# Recognizing a CheY-like receiver domain with a helical minibinder

The site poses a problem of mixed chemistry. Exposed aliphatic and aromatic side chains, which favor burial, lie beside charged and hydroxyl groups, which need new partners if they give up water. This largely helical surface belongs to the target, a CheY chemotaxis protein or CheY-like receiver domain from Thermoflavifilum. The binder has 70 residues.

Target sequence: MNAIAKYHLIMIVDDNYIDRYVAESCLKKLQVCEQVVSVESGQEALQYLQSHESSPESVPDIILLDIRMPGMDGFEFLDAFSKLSASIREHCEIVMLSSTIDPYDLDRIKQHEIVKRFLSKPFSKDAALSL

Starting binder: SIMEIIKYKKQLKELKKYYLYKIKNTKNKYLKYVRELMYEDIEDDLKIDDPEELRELVKRYQKYKTLKDQ

In silico complex, binder last:
């Protein structure tokens, strides 16, 4: 594999630790990014983004965002994300993840221009390569 | 130390055998996929020569042994 990954930093936002492991494993195996940051909730993700607003090297290139999470779900995260500074919003690309294909979720995702892709779980090596 | 590296790699090799057994005996497709990833990851991790990194990996894979097949 080449010495330079396509992305510098990918963030995983998912409350399920096994799903986080699977995504992290696939990204590392294929050397898609130099670093991975994983958090357990949308609130933790927002806190991370706000804390690193002035540190461009710490702002994720891609956020892998679970739709169904307790507390703040993926759509609620997107609404809060849309209110962050332009430096974050214009740098981060959102990829939504779901265990099931739900037409209502697909329609909601299409309304958010910042969402790059919608992918089904389990996260795979093919999904990692598609980023 | 070299002795710590040998110790932790021995433990990783035992974990590799454990996960190979679990893969053969797991019917849930997702858990089987997860265990297959762990097996492959352990093969790569055996190339690491940092004893602190190896120690943390051993702890992680041992923790994951408690995953239930339900």
């Amino acid at each position: 594999m080449n010495a330079i990954a396509k992305y510098h930093l990918i963030m995983i936002v998912d409350d399920n630790y096994i799903d986080r492991y699977v995504a992290e494993s696939c990204l590392k195996k294929l050397q898609v990014c130099e670093q991975v940051v994983s958090v357990e909730s949308g609130q933790e993700a927002l806190q991370y983004l706000q804390s690193h607003e002035s540190s461009p090297e710490s702002v994720p290139d891609i956020i892998l965002l679970d739709i169904r999470m307790p507390g703040m779900d993926g759509f609620e995260f997107l609404d809060a994300f849309s209110k962050l500074s332009a430096s974050i919003r214009e740098h981060c690309e959102i990829v939504m993840l779901s265990s099931t294909i739900d037409p209502y979720d697909l329609d909601r995702i299409k309304q958010h221009e910042i969402v790059k892709r919608f992918l089904s779980k389990p996260f795979s090596k093919d999904a990692a390569l598609s980023l | 130390s070299i002795m710590e590296i040998i110790k932790y790699k021995k433990q990783l090799k035992e974990l590799k055998k454990y996960y190979l057994y679990k893969i053969k005996n797991t019917k849930n497709k997702y858990l089987k996929y997860v265990r297959e990833l762990m097996y492959e990851d352990i093969e790569d991790d055996l190339k690491i020569d940092d004893p602190e990194e190896l120690r943390e990996l051993v702890k992680r894979y041992q923790k994951y042994k408690t995953l239930k097949d339900q």

All structures and binding changes here are computed predictions, not measurements. Each candidate is made from, and compared with, the best design so far, called the parent. Mutations always refer to the binder.

## 1. p.Asp41Tyr

The binder is modified through p.Asp41Tyr, and its predicted affinity falls sharply. In the parent, Asp41 on helix 2 hydrogen-bonds to target Tyr21 and Ser25 and forms a salt bridge with target Lys29. The candidate cannot be placed reliably, probably because a bulky neutral ring cannot reproduce the carboxylate's network.

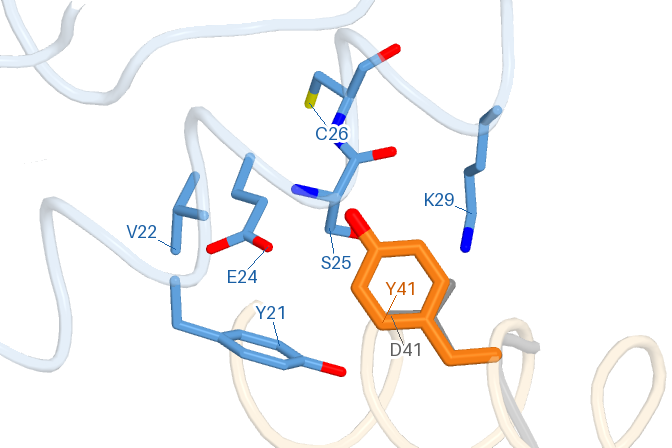
The p.Asp41Tyr candidate laid onto the parent's pose, with the old side chain gray, the new one orange, and target residues including Tyr21, Ser25 and Lys29 blue. Throughout, dashed lines are the polar contacts of just the one model drawn; the text counts only contacts that most of the models share.

## 2. p.Leu37Ala

Engineered into the parent, p.Leu37Ala greatly loosens predicted binding. Leu37, on helix 2, rests against target Val22 and Lys29. With alanine no dependable binding mode emerges, suggesting that a methyl group leaves too much space unfilled.

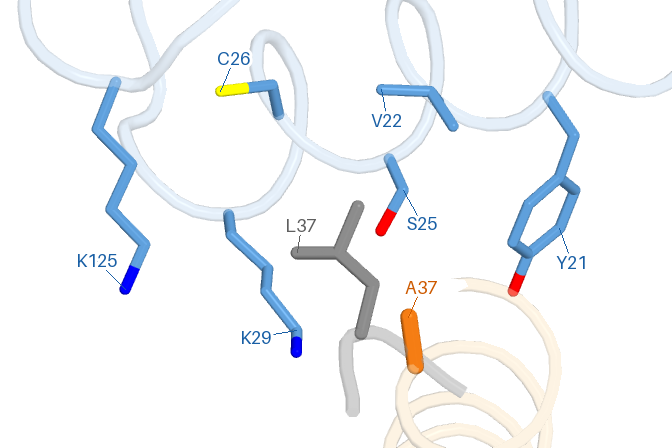
The p.Leu37Ala site, with target Val22, Cys26 and Lys29.

## 3. p.Tyr33Gln + p.Leu67Ser

As a result of p.Tyr33Gln + p.Leu67Ser, much predicted affinity is lost. Tyr33, on helix 2, contacts target Val22 and hydrogen-bonds to the backbone of target Phe123; Leu67, on helix 3, covers target Tyr17 and Ile18. Both replacements remove nonpolar surface, and the complex becomes uncertain, but their effects cannot be separated.

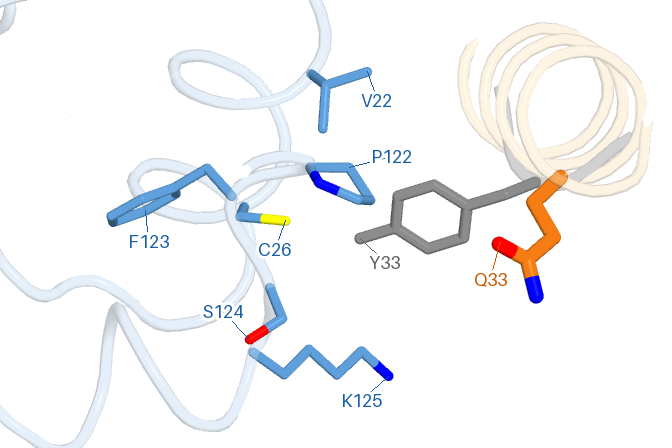
The p.Tyr33Gln site, with target Val22, Pro122 and Phe123.

## 4. p.Lys68Met

Provided p.Lys68Met is present, the binder's hold is predicted to tighten. Lys68, on helix 3, has no persistent partner, whereas methionine grazes target Tyr17 and Ile18. An uncharged chain plausibly suits this nonpolar patch, although binder Leu37 and Glu40 lose packing against target Lys29, and binder Leu67 against target Ile18. This candidate becomes the parent.

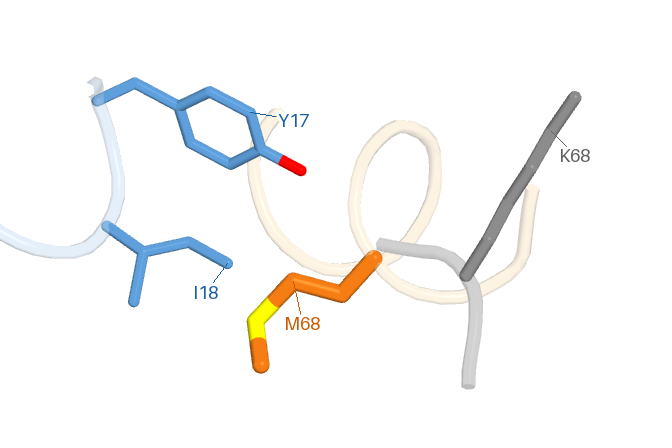
The p.Lys68Met site beside target Tyr17 and Ile18, with the old binder laid onto the new pose.

## 5. p.Asp41Ala

What p.Asp41Ala does to modelled binding is weaken it severely. Alanine cannot make aspartate's polar links to target Tyr21, Ser25 and Lys29, and no convincing complex results. Since small and large replacements both fail, the missing carboxylate is the likely cause.

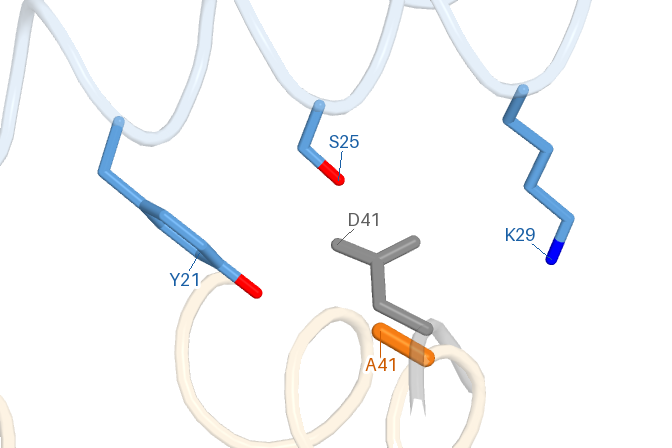
The p.Asp41Ala site, with target Tyr21, Ser25 and Lys29.

## 6. p.Val34Lys

The binder is altered through p.Val34Lys, and its computed affinity drops steeply. Val34, on helix 2, nestles against target Ile18 and Val22. Lysine leaves the binder's placement unresolved, presumably because burying a long, charged chain among hydrocarbons is costly.

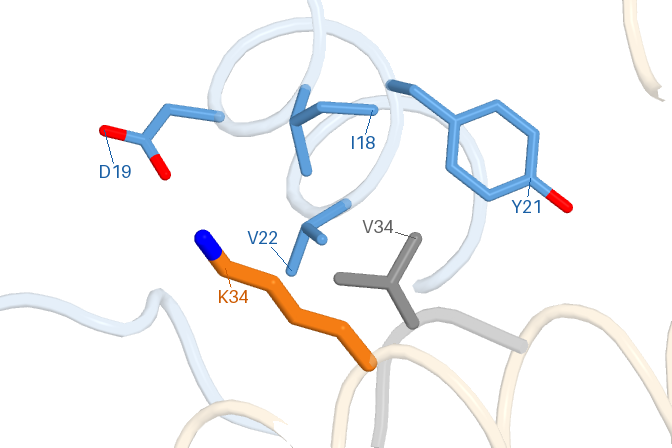
The p.Val34Lys site, with target Ile18, Tyr21 and Val22.

## 7. p.Tyr33Ile

Introduced into the parent, p.Tyr33Ile loosens predicted binding drastically. Tyrosine reaches target Val22 and the Phe123 backbone, while isoleucine yields no trustworthy arrangement. Hydrophobicity alone appears insufficient here.

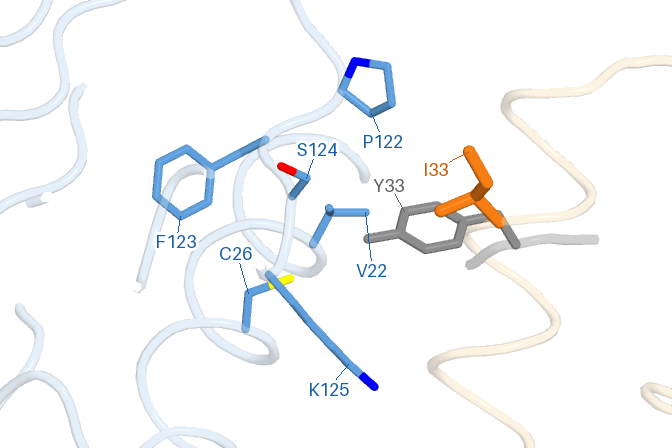
The p.Tyr33Ile site, with target Val22, Pro122 and Phe123.

## 8. p.Met38Leu + p.Asp41Ser

With p.Met38Leu + p.Asp41Ser, a great deal of computed affinity is lost. Met38, on helix 2, lies against target Tyr21, also a partner of binder Asp41. The candidate has no well-defined position. Losing the carboxylate could suffice to explain this, so leucine's own effect remains unknown.

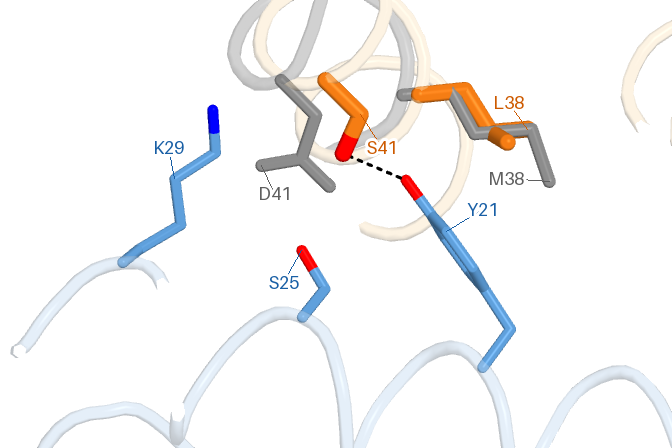
The p.Met38Leu + p.Asp41Ser sites, with target Tyr21, Ser25 and Lys29.

## 9. p.Tyr64Leu

Once p.Tyr64Leu is present, the binder's hold is expected to tighten. Tyr64, on helix 3, meets target Tyr17 and Tyr21; leucine keeps both and adds target Ile18. Binder Val34, Lys63 and Leu67 also gain contact with target Tyr21, Tyr17 and Ile18, respectively, suggesting that the smaller side chain lets the surfaces settle together. This candidate becomes the parent.

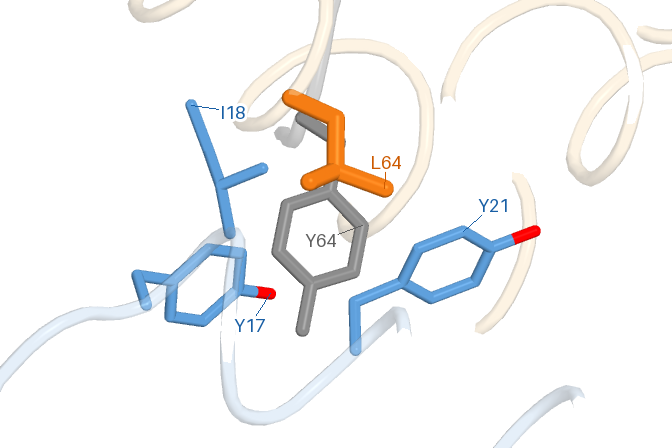
The p.Tyr64Leu site, with target Tyr17, Ile18 and Tyr21.

## 10. p.Tyr33Phe

What p.Tyr33Phe does to predicted binding is leave it essentially as is. Phenylalanine gives up the hydrogen bond to target Phe123 and only brushes target Val22, Cys26 and Phe123. The ring therefore seems more important than the hydroxyl. The parent keeps tyrosine.

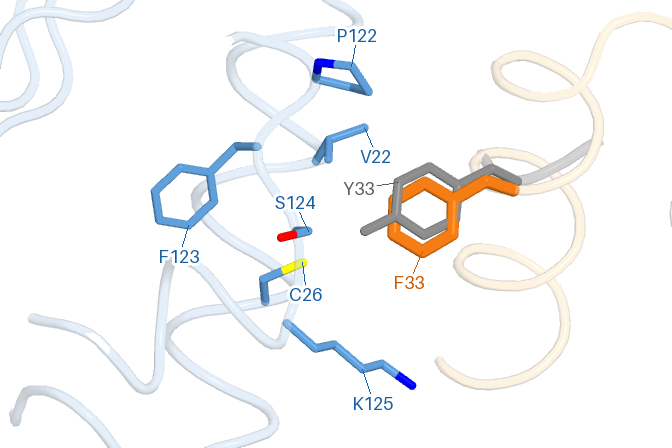
The p.Tyr33Phe site, with target Val22, Cys26 and Phe123.

## 11. p.Lys63His + p.Leu67Asn

The binder is modified through p.Lys63His + p.Leu67Asn, and its predicted affinity falls. On helix 3, histidine retains lysine's contact with target Tyr17, but asparagine merely skims target Tyr17 and Ile18, which leucine covers. Binder Val34 also loses target Tyr21. Poorer nonpolar coverage may be responsible, though this pair alone cannot establish that.

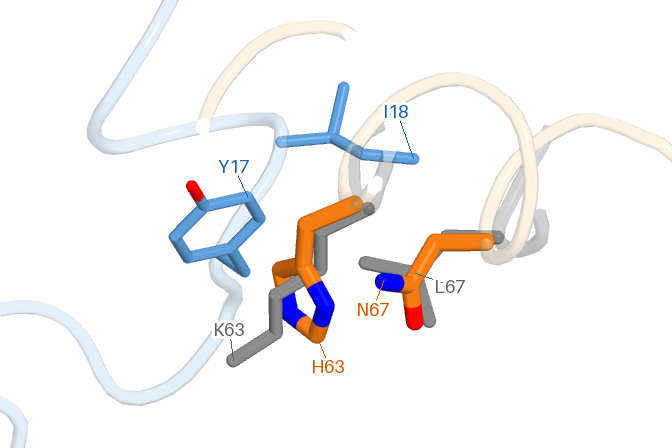
The p.Lys63His + p.Leu67Asn sites, with target Tyr17 and Ile18.

## 12. p.Lys63His

Engineered into the parent alone, p.Lys63His roughly preserves modelled binding. Histidine lies against target Tyr17 as lysine does, and is not carried forward. Its neutral effect points to p.Leu67Asn as the likely liability in the preceding pair.

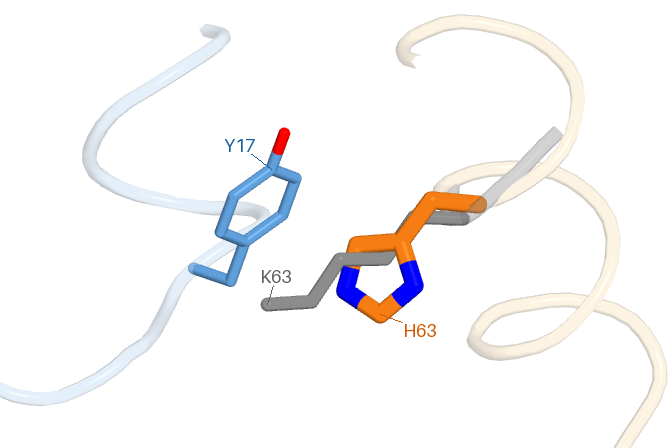
The p.Lys63His site, with target Tyr17.

## 13. p.Tyr33Val

As a result of p.Tyr33Val, predicted affinity is lost. Valine abandons target Val22 and Phe123 and only grazes target Pro122. Binder Leu37 gains target Ser25, but binder Tyr30 loses target Val22, and binder Val34 loses target Tyr21. A short, branched chain apparently cannot stand in for the ring.

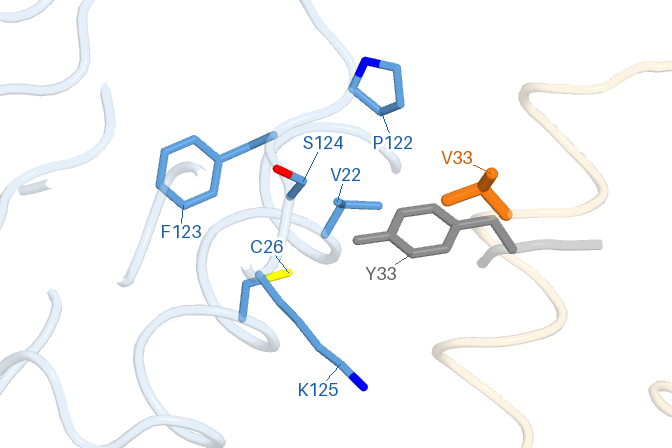
The p.Tyr33Val site, with target Val22, Pro122 and Phe123.

## 14. p.Tyr33Val + p.Leu37Met

When p.Tyr33Val + p.Leu37Met are present, the binder's hold is predicted to loosen. Val33 makes no lasting contact, and Met37 keeps target Val22 but lacks leucine's contact with target Cys26. Methionine does not rescue the valine candidate; its effect alone is untested.

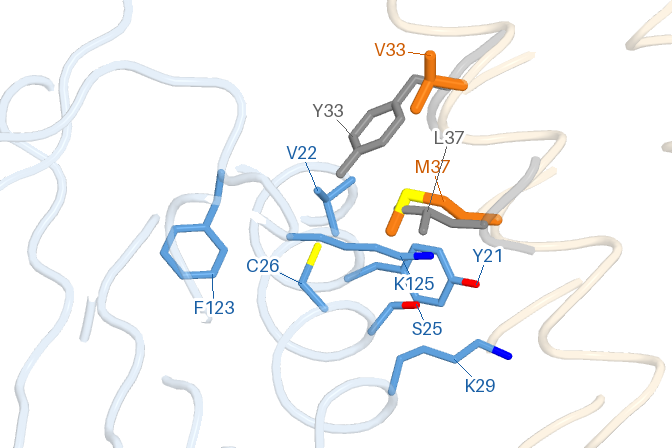
The p.Tyr33Val + p.Leu37Met sites, with target Val22, Cys26 and Phe123.

## 15. p.Lys63Asp

What p.Lys63Asp does to computed binding is leave it about the same. Aspartate reverses the charge and touches target Tyr17 more lightly than lysine, implying that neither feature contributes much. The parent stands.

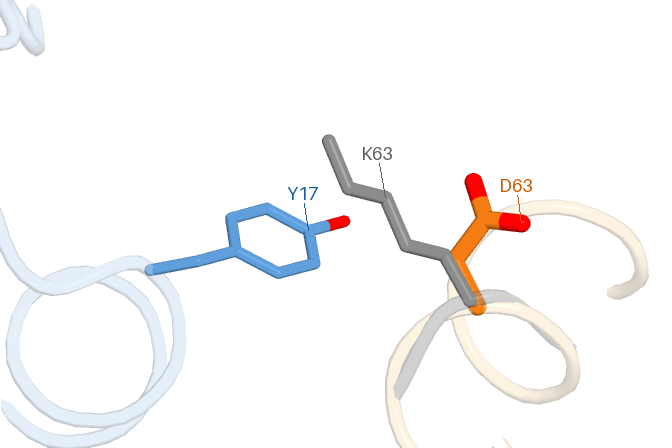
The p.Lys63Asp site, with target Tyr17.

## 16. p.Lys63Arg

The binder is altered through p.Lys63Arg, and its predicted affinity holds about steady. Arginine, like lysine, leans on target Tyr17, consistent with a tolerant position. Lysine is retained.

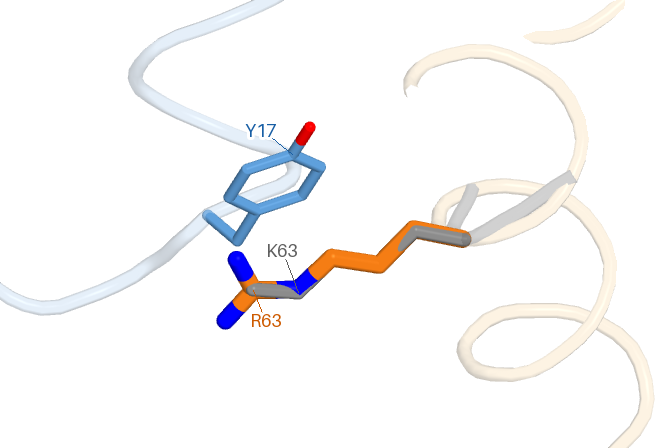
The p.Lys63Arg site, with target Tyr17.

## 17. p.Tyr19Phe + p.Lys65Met

Built into the parent, p.Tyr19Phe + p.Lys65Met tighten predicted binding. Binder positions 19, on helix 1, and 65, on helix 3, make no sustained target contact before or after, so contacts do not explain the gain. An effect on the binder's own fold is conceivable, but neither mutation can be credited alone. Both are carried forward.

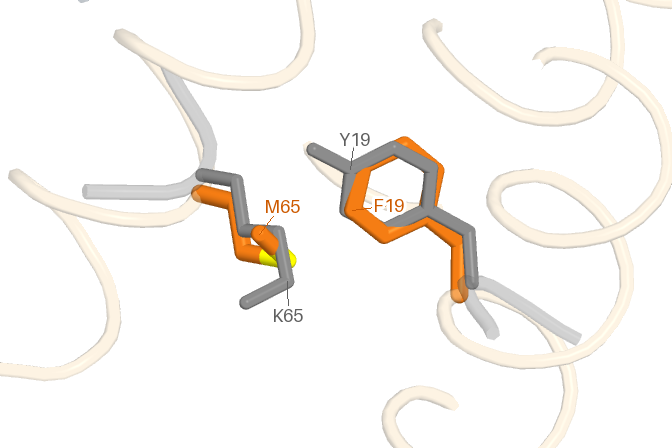
The p.Tyr19Phe + p.Lys65Met sites, with no target residue near enough to draw.

## 18. p.Leu64Tyr

As a result of p.Leu64Tyr, much modelled affinity is lost. The restored tyrosine keeps target Tyr17 and Tyr21 but misses Ile18, and the contacts that binder Val34, Lys63 and Leu67 gain in candidate 9 disappear. This reversal supports the inference that the larger ring hinders neighboring packing. Leucine stays.

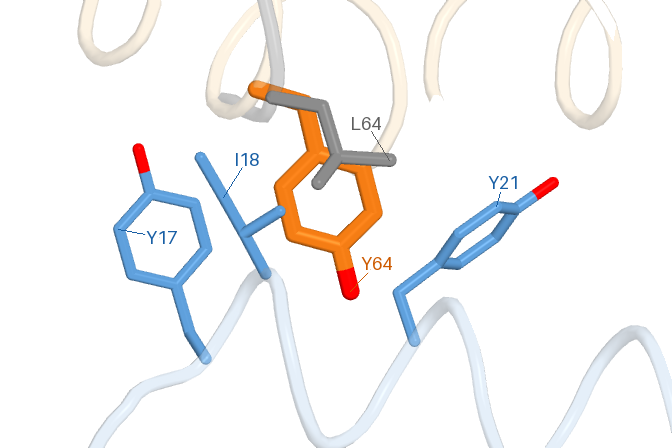
The p.Leu64Tyr site, with target Tyr17, Ile18 and Tyr21.

## What the target asks of a binder

The best design is candidate 17, carrying p.Tyr19Phe + p.Tyr64Leu + p.Lys65Met + p.Lys68Met. It is predicted to bind far better than the starting binder, with a confidently modelled interface.

Final binder: SIMEIIKYKKQLKELKKYFLYKIKNTKNKYLKYVRELMYEDIEDDLKIDDPEELRELVKRYQKLMTLMDQ

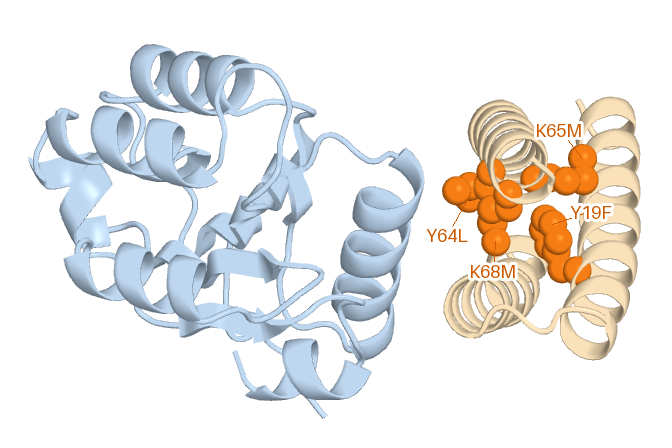
The final complex, with the target pale blue, the binder pale orange and side chains that differ from the start as orange spheres.

On binder helix 2, the predictions favor an aromatic ring at 33, valine at 34 and leucine at 37 around target Val22, with aspartate at 41 engaging target Tyr21, Ser25 and Lys29. Other contacts are untested by mutation: binder Tyr30 hydrogen-bonds to target Asp19, binder Glu40 pairs with target Lys29 and Lys125, and, from helix 3, binder Arg60 pairs with target Glu24.

On helix 3, they favor aliphatic cover for the target's Tyr17, Ile18 and Tyr21 patch: leucine at 64 and 67 and methionine at 68, while 63 tolerates either charge. Binder Phe19 and Met65 are favored as a pair. The predictions argue against replacing binder Asp41, truncating 37, placing lysine at 34, removing the ring at 33, using tyrosine at 64 and, probably, making 67 polar.